# Editing a nanobody against a PRD domain-containing protein

The target is a PRD domain-containing protein from Pasteurellaceae.

Target sequence: MDIQSHLKMLQVRKLIDEQIVEIVFNAQDHLAQHWHVDVNTMQVQTLLVHLANALGRIKRQHCASPLHKDFQIKIQSAVCFPVVSAMHQDILDLIPFPIPDNEQTYFLANYYSLLLDQPDILKKCN

Starting nanobody, numbered sequentially rather than by an antibody scheme: QVQLVESGGGLVQPGGSLRLSCAASGSDIELRGNGWYRQAPGKQRELVAHISVFDGTNYADSVKGRFTISRDNAKNTVYLQMNSLKPEDTAVYYCNEFEYAFLGFGIIIPGESSSWGQGTQVTVSS

In silico complex, binder last:
């Protein structure tokens, strides 16, 4: 199954709406065009599905528990954290509603994992 | 409301096999990640295995090569095949749904309405 088919199933089940689908594809395009991310990896596709689900949850007025503190500290202490934070802010700017801090801890973890999987991005920024 | 019902546990000798089933209602397992967890007496609940929406699987080191997670979307059911069972596998086994933040370690975001079922007891004794 690809991400387009999965997002369509989420839409049919009314877990996400068309606005969220557009945000997710805009995020994919931004990662590819600005950050030169290979967006076809399973890791990036999983990141995008998580973004869709999180935005759907937030629109339903629900919020996940935060990422475990030990992982948050590990991410914040990483040399790559300035790049993680910059990617995060870029994607937040595409979202026209507020995102709870708890949900943002998982967004940051996904960008951290992305940079570990595709370290050439760090070479450009460092 | 999402309900997940575990079954297939029992008493088995070391080296034996069991297949656990997790029947879902009120949720479509195709749309979310699913995982098996276990809790031994006096211990914290731990993730044993999980399967992503893209059919990617991950296992705890203690069960790799012995346990296999799978799902049947038509039956809305997740399975855990447990082979070469050991006394340390003795626990109550639970299933639950989740959304990934992907660190390559199977980090789990609980679903917004998730709750734990009764579980199914697995006892491995000589």
């Amino acid at each position: 199954m690809d991400i387009q088919s999965h997002l369509k199933m989420l839409q049919v089940r009314k877990l996400i709406d068309e606005q969220i689908v557009e945000i997710v594809f805009n995020a994919q395009d931004h990662l590819a065009q600005h950050w030169h991310v290979d967006v076809n990896t399973m890791q990036v596709q999983t990141l995008l599905v998580h973004l869709a689900n999180a935005l759907g949850r937030i629109k339903r007025q629900h919020c996940a528990s935060p990422l475990h503190k030990d992982f948050q500290i590990k991410i914040q202490s990483a040399v790559c954290f300035p790049v993680v934070s910059a990617m995060h802010q870029d994607i937040l700017d595409l979202i026209p509603f507020p995102i709870p801090d708890n949900e943002q801890t998982y967004f940051l973890a996904n960008y951290y994992s992305l940079l570990l999987d595709q370290p050439d991005i760090l070479k450009k920024c460092n | 409301q999402v309900q997940l019902v575990e079954s297939g546990g029992g008493l088995v000798q070391p080296g034996g096999s069991l297949r656990l089933s997790c029947a879902a209602s009120g949720s479509d397992i195709e749309l979310r990640g699913n995982g098996w967890y276990r809790q031994a007496p006096g211990k914290q609940r731990e993730l044993v295995a999980h399967i992503s929406v893209f059919d990617g699987t991950n296992y705890a080191d203690s069960v790799k090569g012995r346990f296999t997670i799978s799902r049947d979307n038509a039956k809305n059911t997740v399975y855990l095949q447990m082979n070469s069972l050991k006394p340390e596998d003795t626990a109550v086994y639970y299933c639950n749904e989740f959304e990934y933040a992907f660190l390559g370690f199977g980090i789990i975001i609980p679903g917004e309405s998730s709750s734990w079922g009764q579980g199914t007891q697995v006892t491995v004794s000589s």

All structures and binding outcomes here are computed predictions, not measurements.

## Round 1: Leu31 to Ser

Does changing the binder's Leu31 to Ser raise binding?

Prediction: It doesn't; predicted binding falls, and the starting design stays. In CDR1, leucine rests against the target's Met9, Leu10 and Arg13. The serine variant cannot be placed reliably, possibly because a small polar group cannot cover this largely greasy patch.

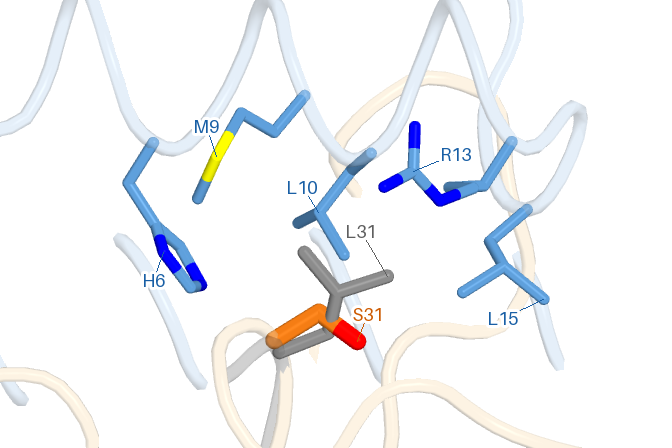
Leu31 to Ser overlaid on the earlier pose, with the old side chain gray, the new one orange, and target His6, Met9, Leu10, Arg13 and Leu15 blue. Each close-up shows one of several predicted models, with close polar atoms joined by dashes; the text goes by what most predictions agree on, which may be fewer bonds.

## Round 2: Phe54 to Trp

Does the Phe54 to Trp variant retain, exceed or fall short of the running best's binding?

Prediction: It roughly retains the modelled binding, so Phe54 stays. This CDR2 ring lies against the target's Met1, Gln45 and Val49. Tryptophan keeps those partners, reaches Asp2 and His6, and hydrogen-bonds to Thr46. The site seems to accept a larger ring without rewarding it.

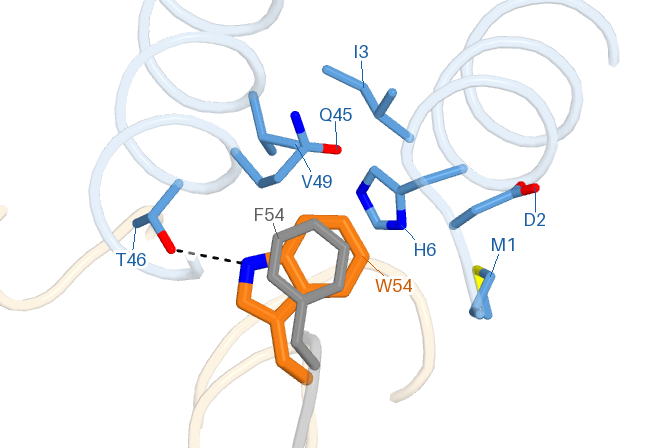
Phe54 to Trp among target Met1, Asp2, His6, Gln45, Thr46 and Val49.

## Round 3: Ala101 to Ile and Ser113 to Asp

Would a binder with Ala101 to Ile and Ser113 to Asp bind less well than the running best?

Prediction: No, it is expected to bind better, and both CDR3 edits carry forward. Ala101 only grazes target Asn110, while Ile101 and both versions of binder position 113 lack a steady partner. The binder's Leu31 backbone gains a hydrogen bond to target His6, but contacts at the edited positions don't explain the gain.

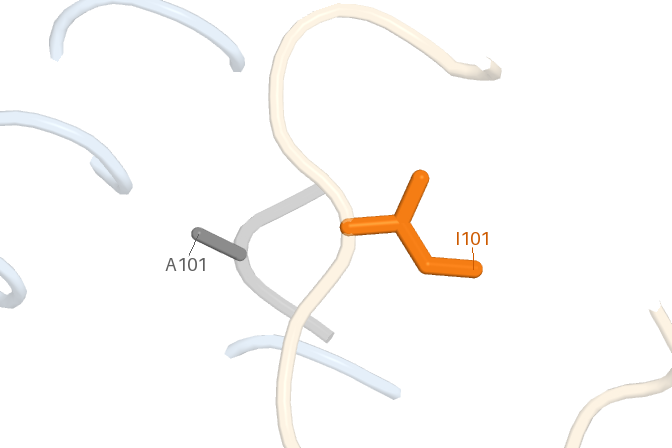
Ala101 to Ile, with the old binder overlaid on the new pose and no target residue close enough to draw.

## Round 4: Pro110 to Leu

How would binding shift if the binder took on Pro110 to Leu?

Prediction: It would likely weaken, so the edit is dropped. Proline has no lasting target contact, whereas leucine meets the target's His50 and Tyr106. However, the binder shifts, and its Glu112 loses a salt bridge to target Arg60 and a hydrogen bond to His62. Such losses may outweigh the new CDR3 contacts.

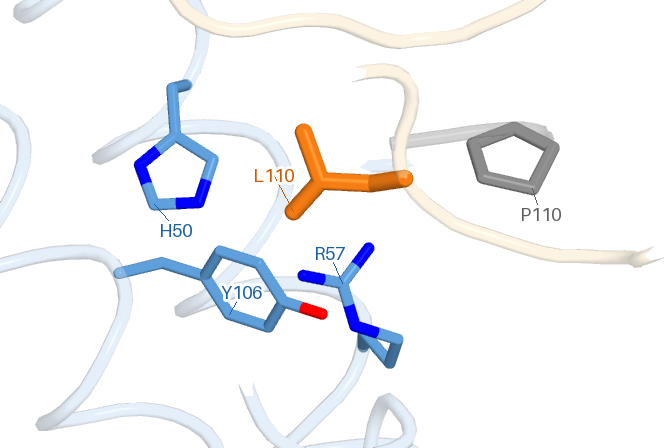
Pro110 to Leu beside target His50, Arg57 and Tyr106.

## Round 5: Phe54 to Arg

Would you expect Phe54 to Arg to destabilise the complex?

Prediction: Yes, the modelled complex is greatly destabilised, and Phe54 stays. Its ring nestles among the target's Met1, Asp2, Ile3, Gln45 and Val49; with arginine, no dependable pose emerges. Since tryptophan is tolerated, this site probably prefers an aromatic face to a flexible, charged chain.

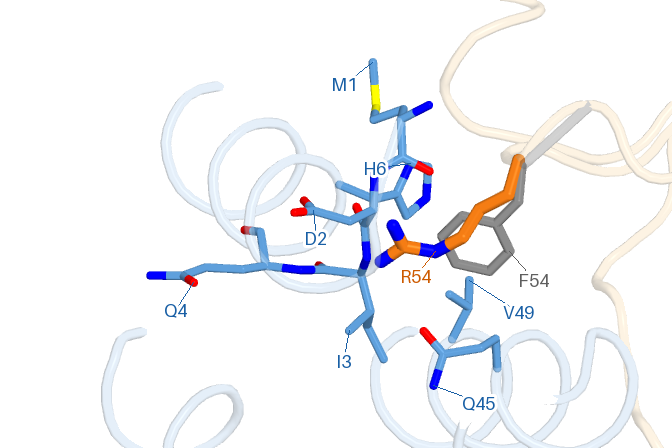
Phe54 to Arg overlaid on the earlier pose, near target Met1, Asp2, Ile3, Gln45 and Val49.

## Round 6: Arg32 to Tyr

Does Arg32 to Tyr raise binding?

Prediction: It does raise computed binding, and Tyr32 joins the running best. Neither residue at this CDR1 position steadily touches the target. Elsewhere, binder Phe105 gains contact with target Phe71, while the Leu31 backbone loses its bond to target His6. The benefit may be indirect, perhaps through loop shape.

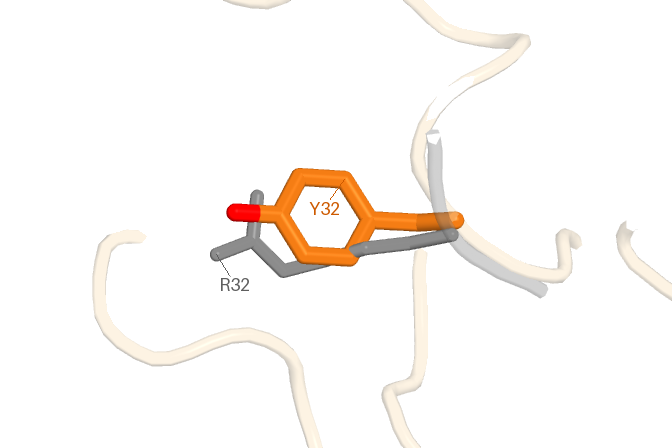
Arg32 to Tyr, with no target residue near enough to show.

## Round 7: Phe54 to Asn and Glu112 to Leu

With Phe54 to Asn and Glu112 to Leu, does binding match, exceed or fall short of the running best's?

Prediction: Modelled binding falls far short, and neither edit is kept. Phe54 had covered a target patch including Ile3, Met42 and Val49, and Glu112 had leaned on target Arg57. The variant has no trustworthy placement. Losing the ring is a plausible cause, though the two edits cannot be separated.

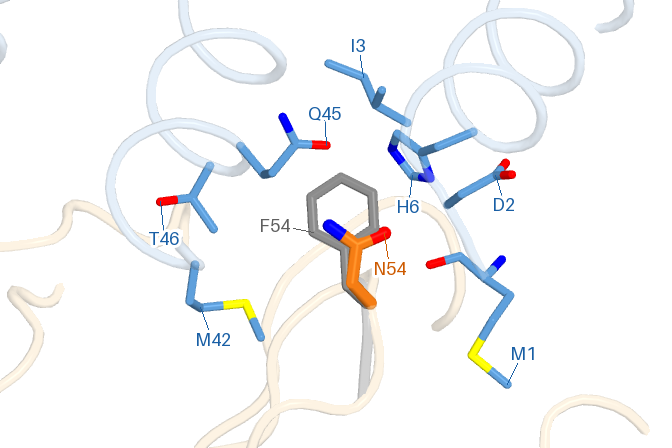
Phe54 to Asn overlaid on the earlier pose, near target Asp2, Ile3, Met42, Gln45 and Thr46.

## Round 8: Leu31 to Phe

Would the Leu31 to Phe variant bind less well than the running best?

Prediction: Yes, it is expected to bind far less well, so leucine stays. Leucine fits against the target's Met9, Arg13 and Leu15, whereas the variant's pose is uncertain. The rigid ring may be hard to accommodate in this particular version of the binder.

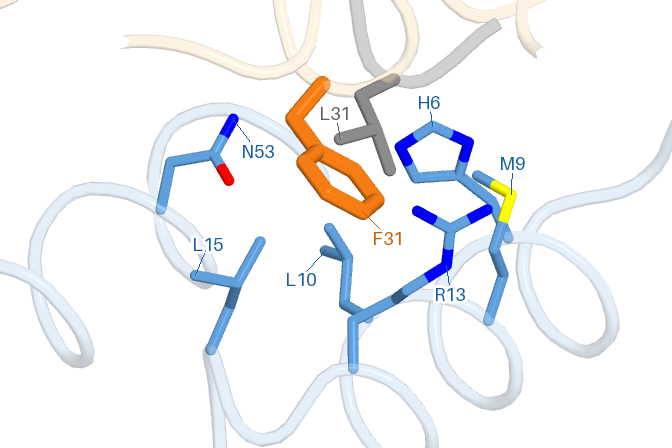
Leu31 to Phe with target Met9, Leu10, Arg13 and Leu15.

## Round 9: Phe98 to Gly, Ile107 to Thr and Pro110 to Leu

How would binding shift with Phe98 to Gly, Ile107 to Thr and Pro110 to Leu together?

Prediction: It would probably strengthen, and all three CDR3 edits carry forward. Position 98 has no steady target contact either way, Thr107 only brushes target Phe71 where isoleucine packed against it, and Leu110 reaches target His50 and Tyr106 as the pose shifts. Leu110 alone lowers predicted binding in round 4, so its companions or the intervening Tyr32 may let the loop settle differently.

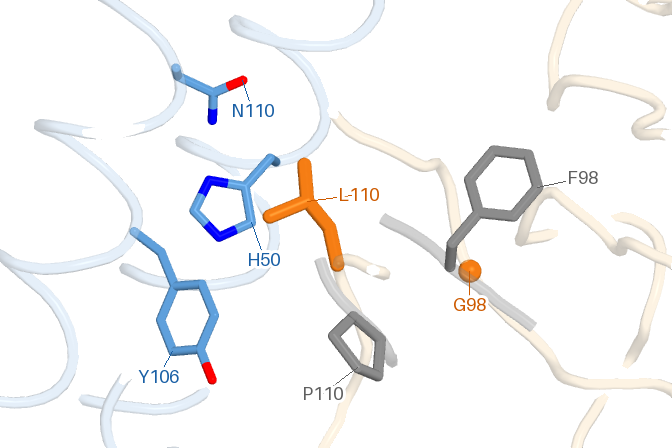
Pro110 to Leu and Phe98 to Gly, with the old binder overlaid on the new pose, near target His50, Tyr106 and Asn110.

## Round 10: Asp28 to Glu and Ile108 to Leu

Would you expect Asp28 to Glu with Ile108 to Leu to destabilise the complex?

Prediction: Yes, it is likely destabilised, and both edits are dropped. Glu28 preserves the CDR1 salt bridge to target Arg13. In CDR3, Ile108 sits against the target's Leu67, Phe71 and Tyr106, but leucine holds none of them. Branching may matter here, although neither edit is tested alone.

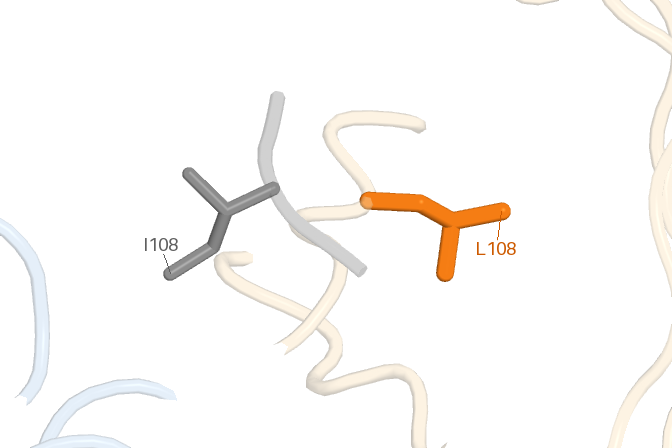
Ile108 to Leu, with the old binder overlaid on the new pose and no target residue within drawing range.

## Round 11: Phe102 to Thr

Does Phe102 to Thr raise binding?

Prediction: It doesn't; it lowers predicted binding, and Phe102 stays. Both residues hydrogen-bond through their backbone to target Ser113. Nearby, however, binder Leu103 loses target Ala109 and binder Phe105 loses target Phe71. Despite gains elsewhere, this suggests that the ring helps arrange its CDR3 neighbours.

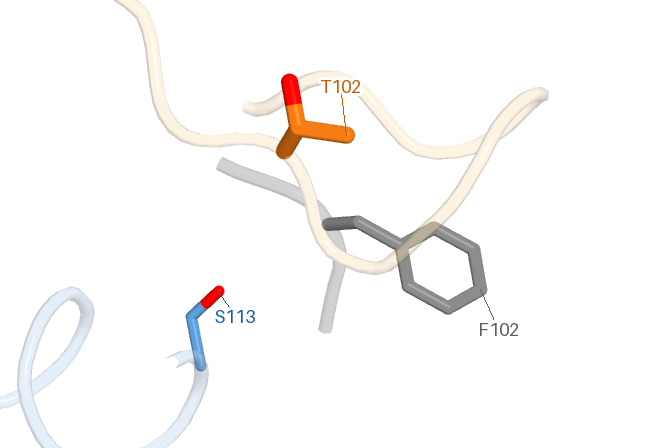
Phe102 to Thr beside target Ser113.

## Round 12: Glu99 to Ile and Ile109 to Leu

Does a variant with Glu99 to Ile and Ile109 to Leu retain, exceed or fall short of the running best's binding?

Prediction: Computed binding falls far short, and neither CDR3 edit survives. Position 99 trades target Thr46 for His50 and Asn53, while position 109 loses its faint touch on target Tyr106. Binder Glu112 also loses its salt bridge to target Arg57. Isoleucine's side chain cannot hydrogen-bond to its polar neighbours, which may contribute, but either edit could be responsible.

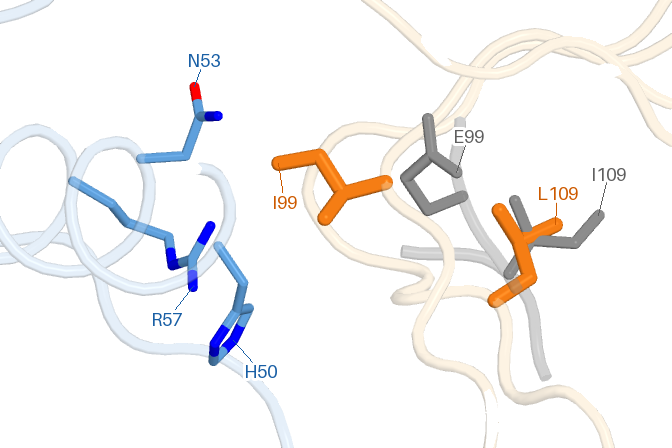
Glu99 to Ile and Ile109 to Leu, with the old binder overlaid on the new pose, near target His50, Asn53 and Arg57.

## Round 13: Phe102 to Leu and Leu110 to Met

Would a variant with Phe102 to Leu and Leu110 to Met bind less well than the running best?

Prediction: Yes, weaker binding is expected, so both are set aside. Leu102 keeps the backbone bond to target Ser113, and Met110 keeps target His50 and Tyr106. Binder Leu31 slips off target Arg13, but the unchanged local contacts leave the decline unexplained.

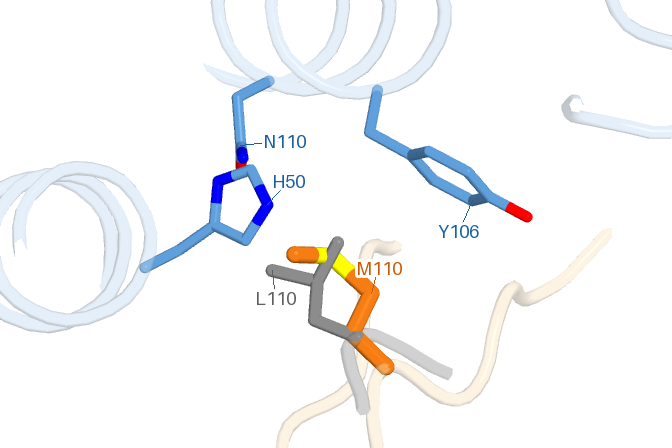
Leu110 to Met with target His50, Tyr106 and Asn110.

## Round 14: Leu103 to His and Glu112 to Asp

How would binding shift if the binder took on Leu103 to His and Glu112 to Asp?

Prediction: It would likely weaken sharply, leaving the running best unchanged. Leu103 presses against the target's Phe71, Ala109 and Tyr112; the more polar histidine merely skims target Ser113. The shorter Asp112 exchanges salt bridges to target Arg57 and Arg60 for contact with Ala64 and a hydrogen bond to Ser65. Either loss could matter.

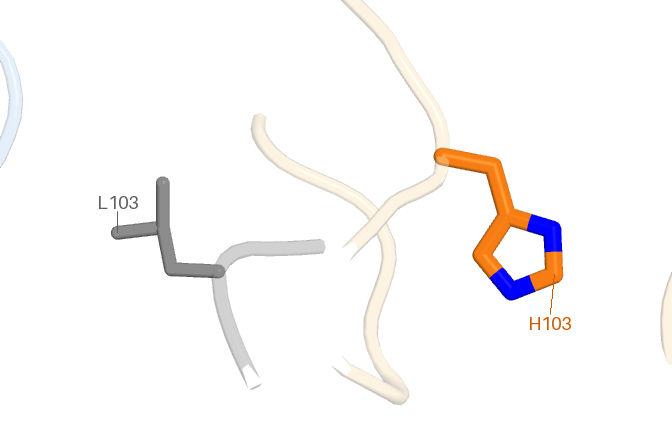
Leu103 to His, with the old binder overlaid on the new pose and no target residue close enough to appear.

## Round 15: Glu112 to Pro

Would you expect Glu112 to Pro to destabilise the complex?

Prediction: No, the modelled complex is stabilised, and Pro112 is kept. Proline gives up the salt bridges to target Arg57 and Arg60, yet still lies against Arg57 and adds Ala64 and Tyr106. Binder Glu99 gains a hydrogen bond to target Asn53. Broader packing and a stiffer CDR3 may more than repay the lost charge.

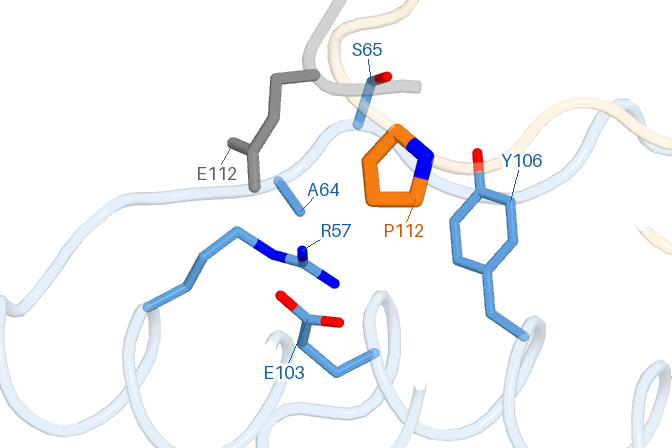
Glu112 to Pro, with the old binder overlaid on the new pose, near target Arg57, Ala64 and Tyr106.

## Round 16: Ile101 to Tyr

Does Ile101 to Tyr raise binding?

Prediction: It doesn't; predicted binding is flat, and Ile101 stays. Isoleucine contacts the target's Ala109 and Asn110, while tyrosine spans His50, Tyr106 and Asn110. Losses elsewhere, including binder Pro112's contact with target Arg57, may offset the ring's longer reach.

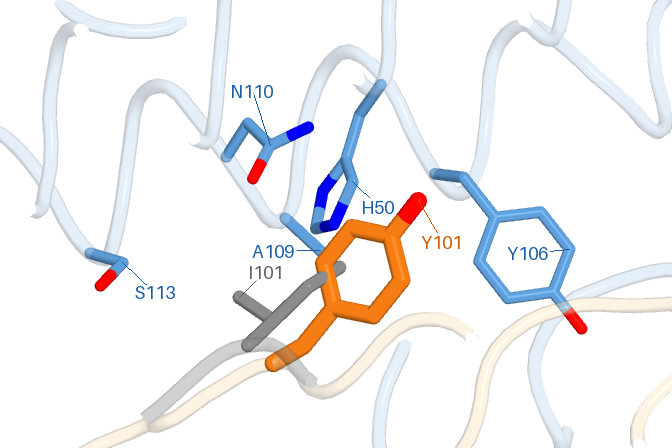
Ile101 to Tyr among target His50, Tyr106, Ala109 and Asn110.

## Round 17: Leu31 to Phe

On the present running best, does Leu31 to Phe retain, improve or reduce binding?

Prediction: It roughly retains computed binding, and leucine stays. The ring keeps the target's Met9, Arg13 and Leu15 and adds Leu10, while binder Glu30 loses its salt bridge to target Arg13. The contrast with round 8 suggests that the intervening CDR3 edits change what CDR1 can accommodate.

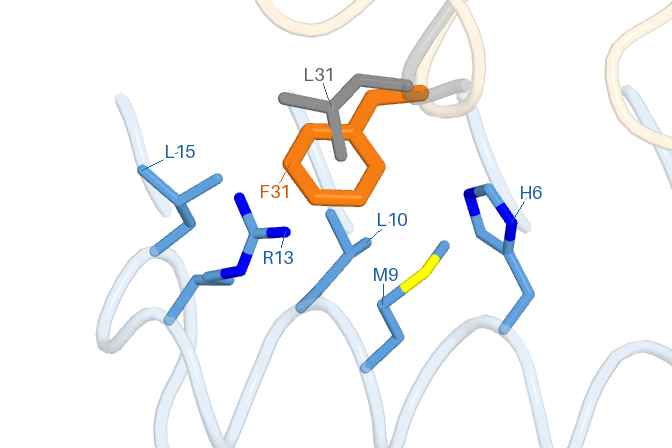
Leu31 to Phe beside target His6, Met9, Leu10, Arg13 and Leu15.

## Round 18: Asp28 to Phe and Gly111 to Pro

Would a variant with Asp28 to Phe and Gly111 to Pro bind less well than the running best?

Prediction: Yes, far weaker binding is expected, and both edits are dropped. Phe28 still touches target Arg13 but cannot form aspartate's salt bridge. Pro111 packs against target Tyr106, which glycine only grazes, while binder Ile101 loses target Ala109 and Asn110. Lost charge pairing, a constrained CDR3 or both may be responsible.

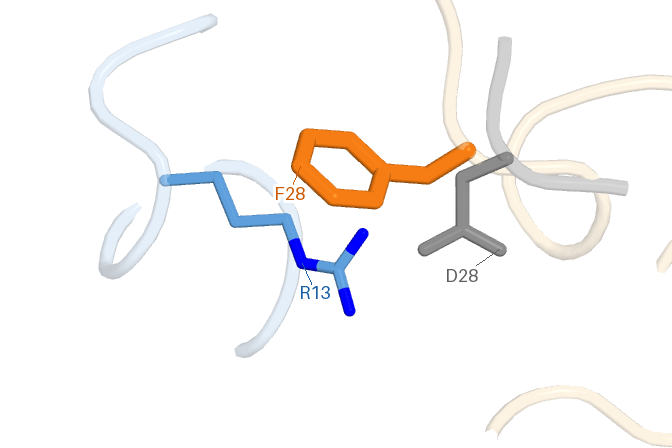
Asp28 to Phe beside target Arg13.

## What this target wants from a binder

The overall best design comes from round 15 and is predicted to bind far better than the start, with a confidently modelled interface. It carries Arg32 to Tyr, Phe98 to Gly, Ala101 to Ile, Ile107 to Thr, Pro110 to Leu, Glu112 to Pro and Ser113 to Asp.

Final sequence: QVQLVESGGGLVQPGGSLRLSCAASGSDIELYGNGWYRQAPGKQRELVAHISVFDGTNYADSVKGRFTISRDNAKNTVYLQMNSLKPEDTAVYYCNEGEYIFLGFGTIILGPDSSWGQGTQVTVSS

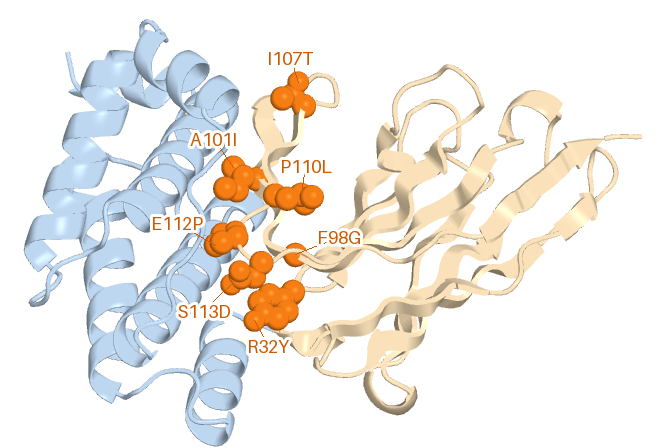
The final complex, with the target pale blue, the binder pale orange and side chains that differ from the start as orange spheres.

In CDR1, the predictions favor acidic residues at 28 and 30 facing target Arg13, and a hydrophobic residue at 31, most dependably leucine, against target Met9 and Leu15. In CDR2, they favor an aromatic ring at 54 between the target's N-terminus and its Gln45 and Val49.

In CDR3, they favor Glu99 beside target Asn53 and Arg57, phenylalanine at 102, and proline at 112 against target Arg57, Ala64 and Tyr106. Aliphatic Leu103 and Ile109 cover the target's Tyr112, Leu67, Phe71 and Tyr106, though the evidence at binder positions 28, 99, 103, 108 and 109 comes from paired edits.

The predictions discourage serine at 31, charged or small polar residues at 54, and assuming that isoleucine and leucine are interchangeable. Extra contacts alone do not ensure better predicted binding, and edits at 31 and 110 need judging in the sequence that will carry them.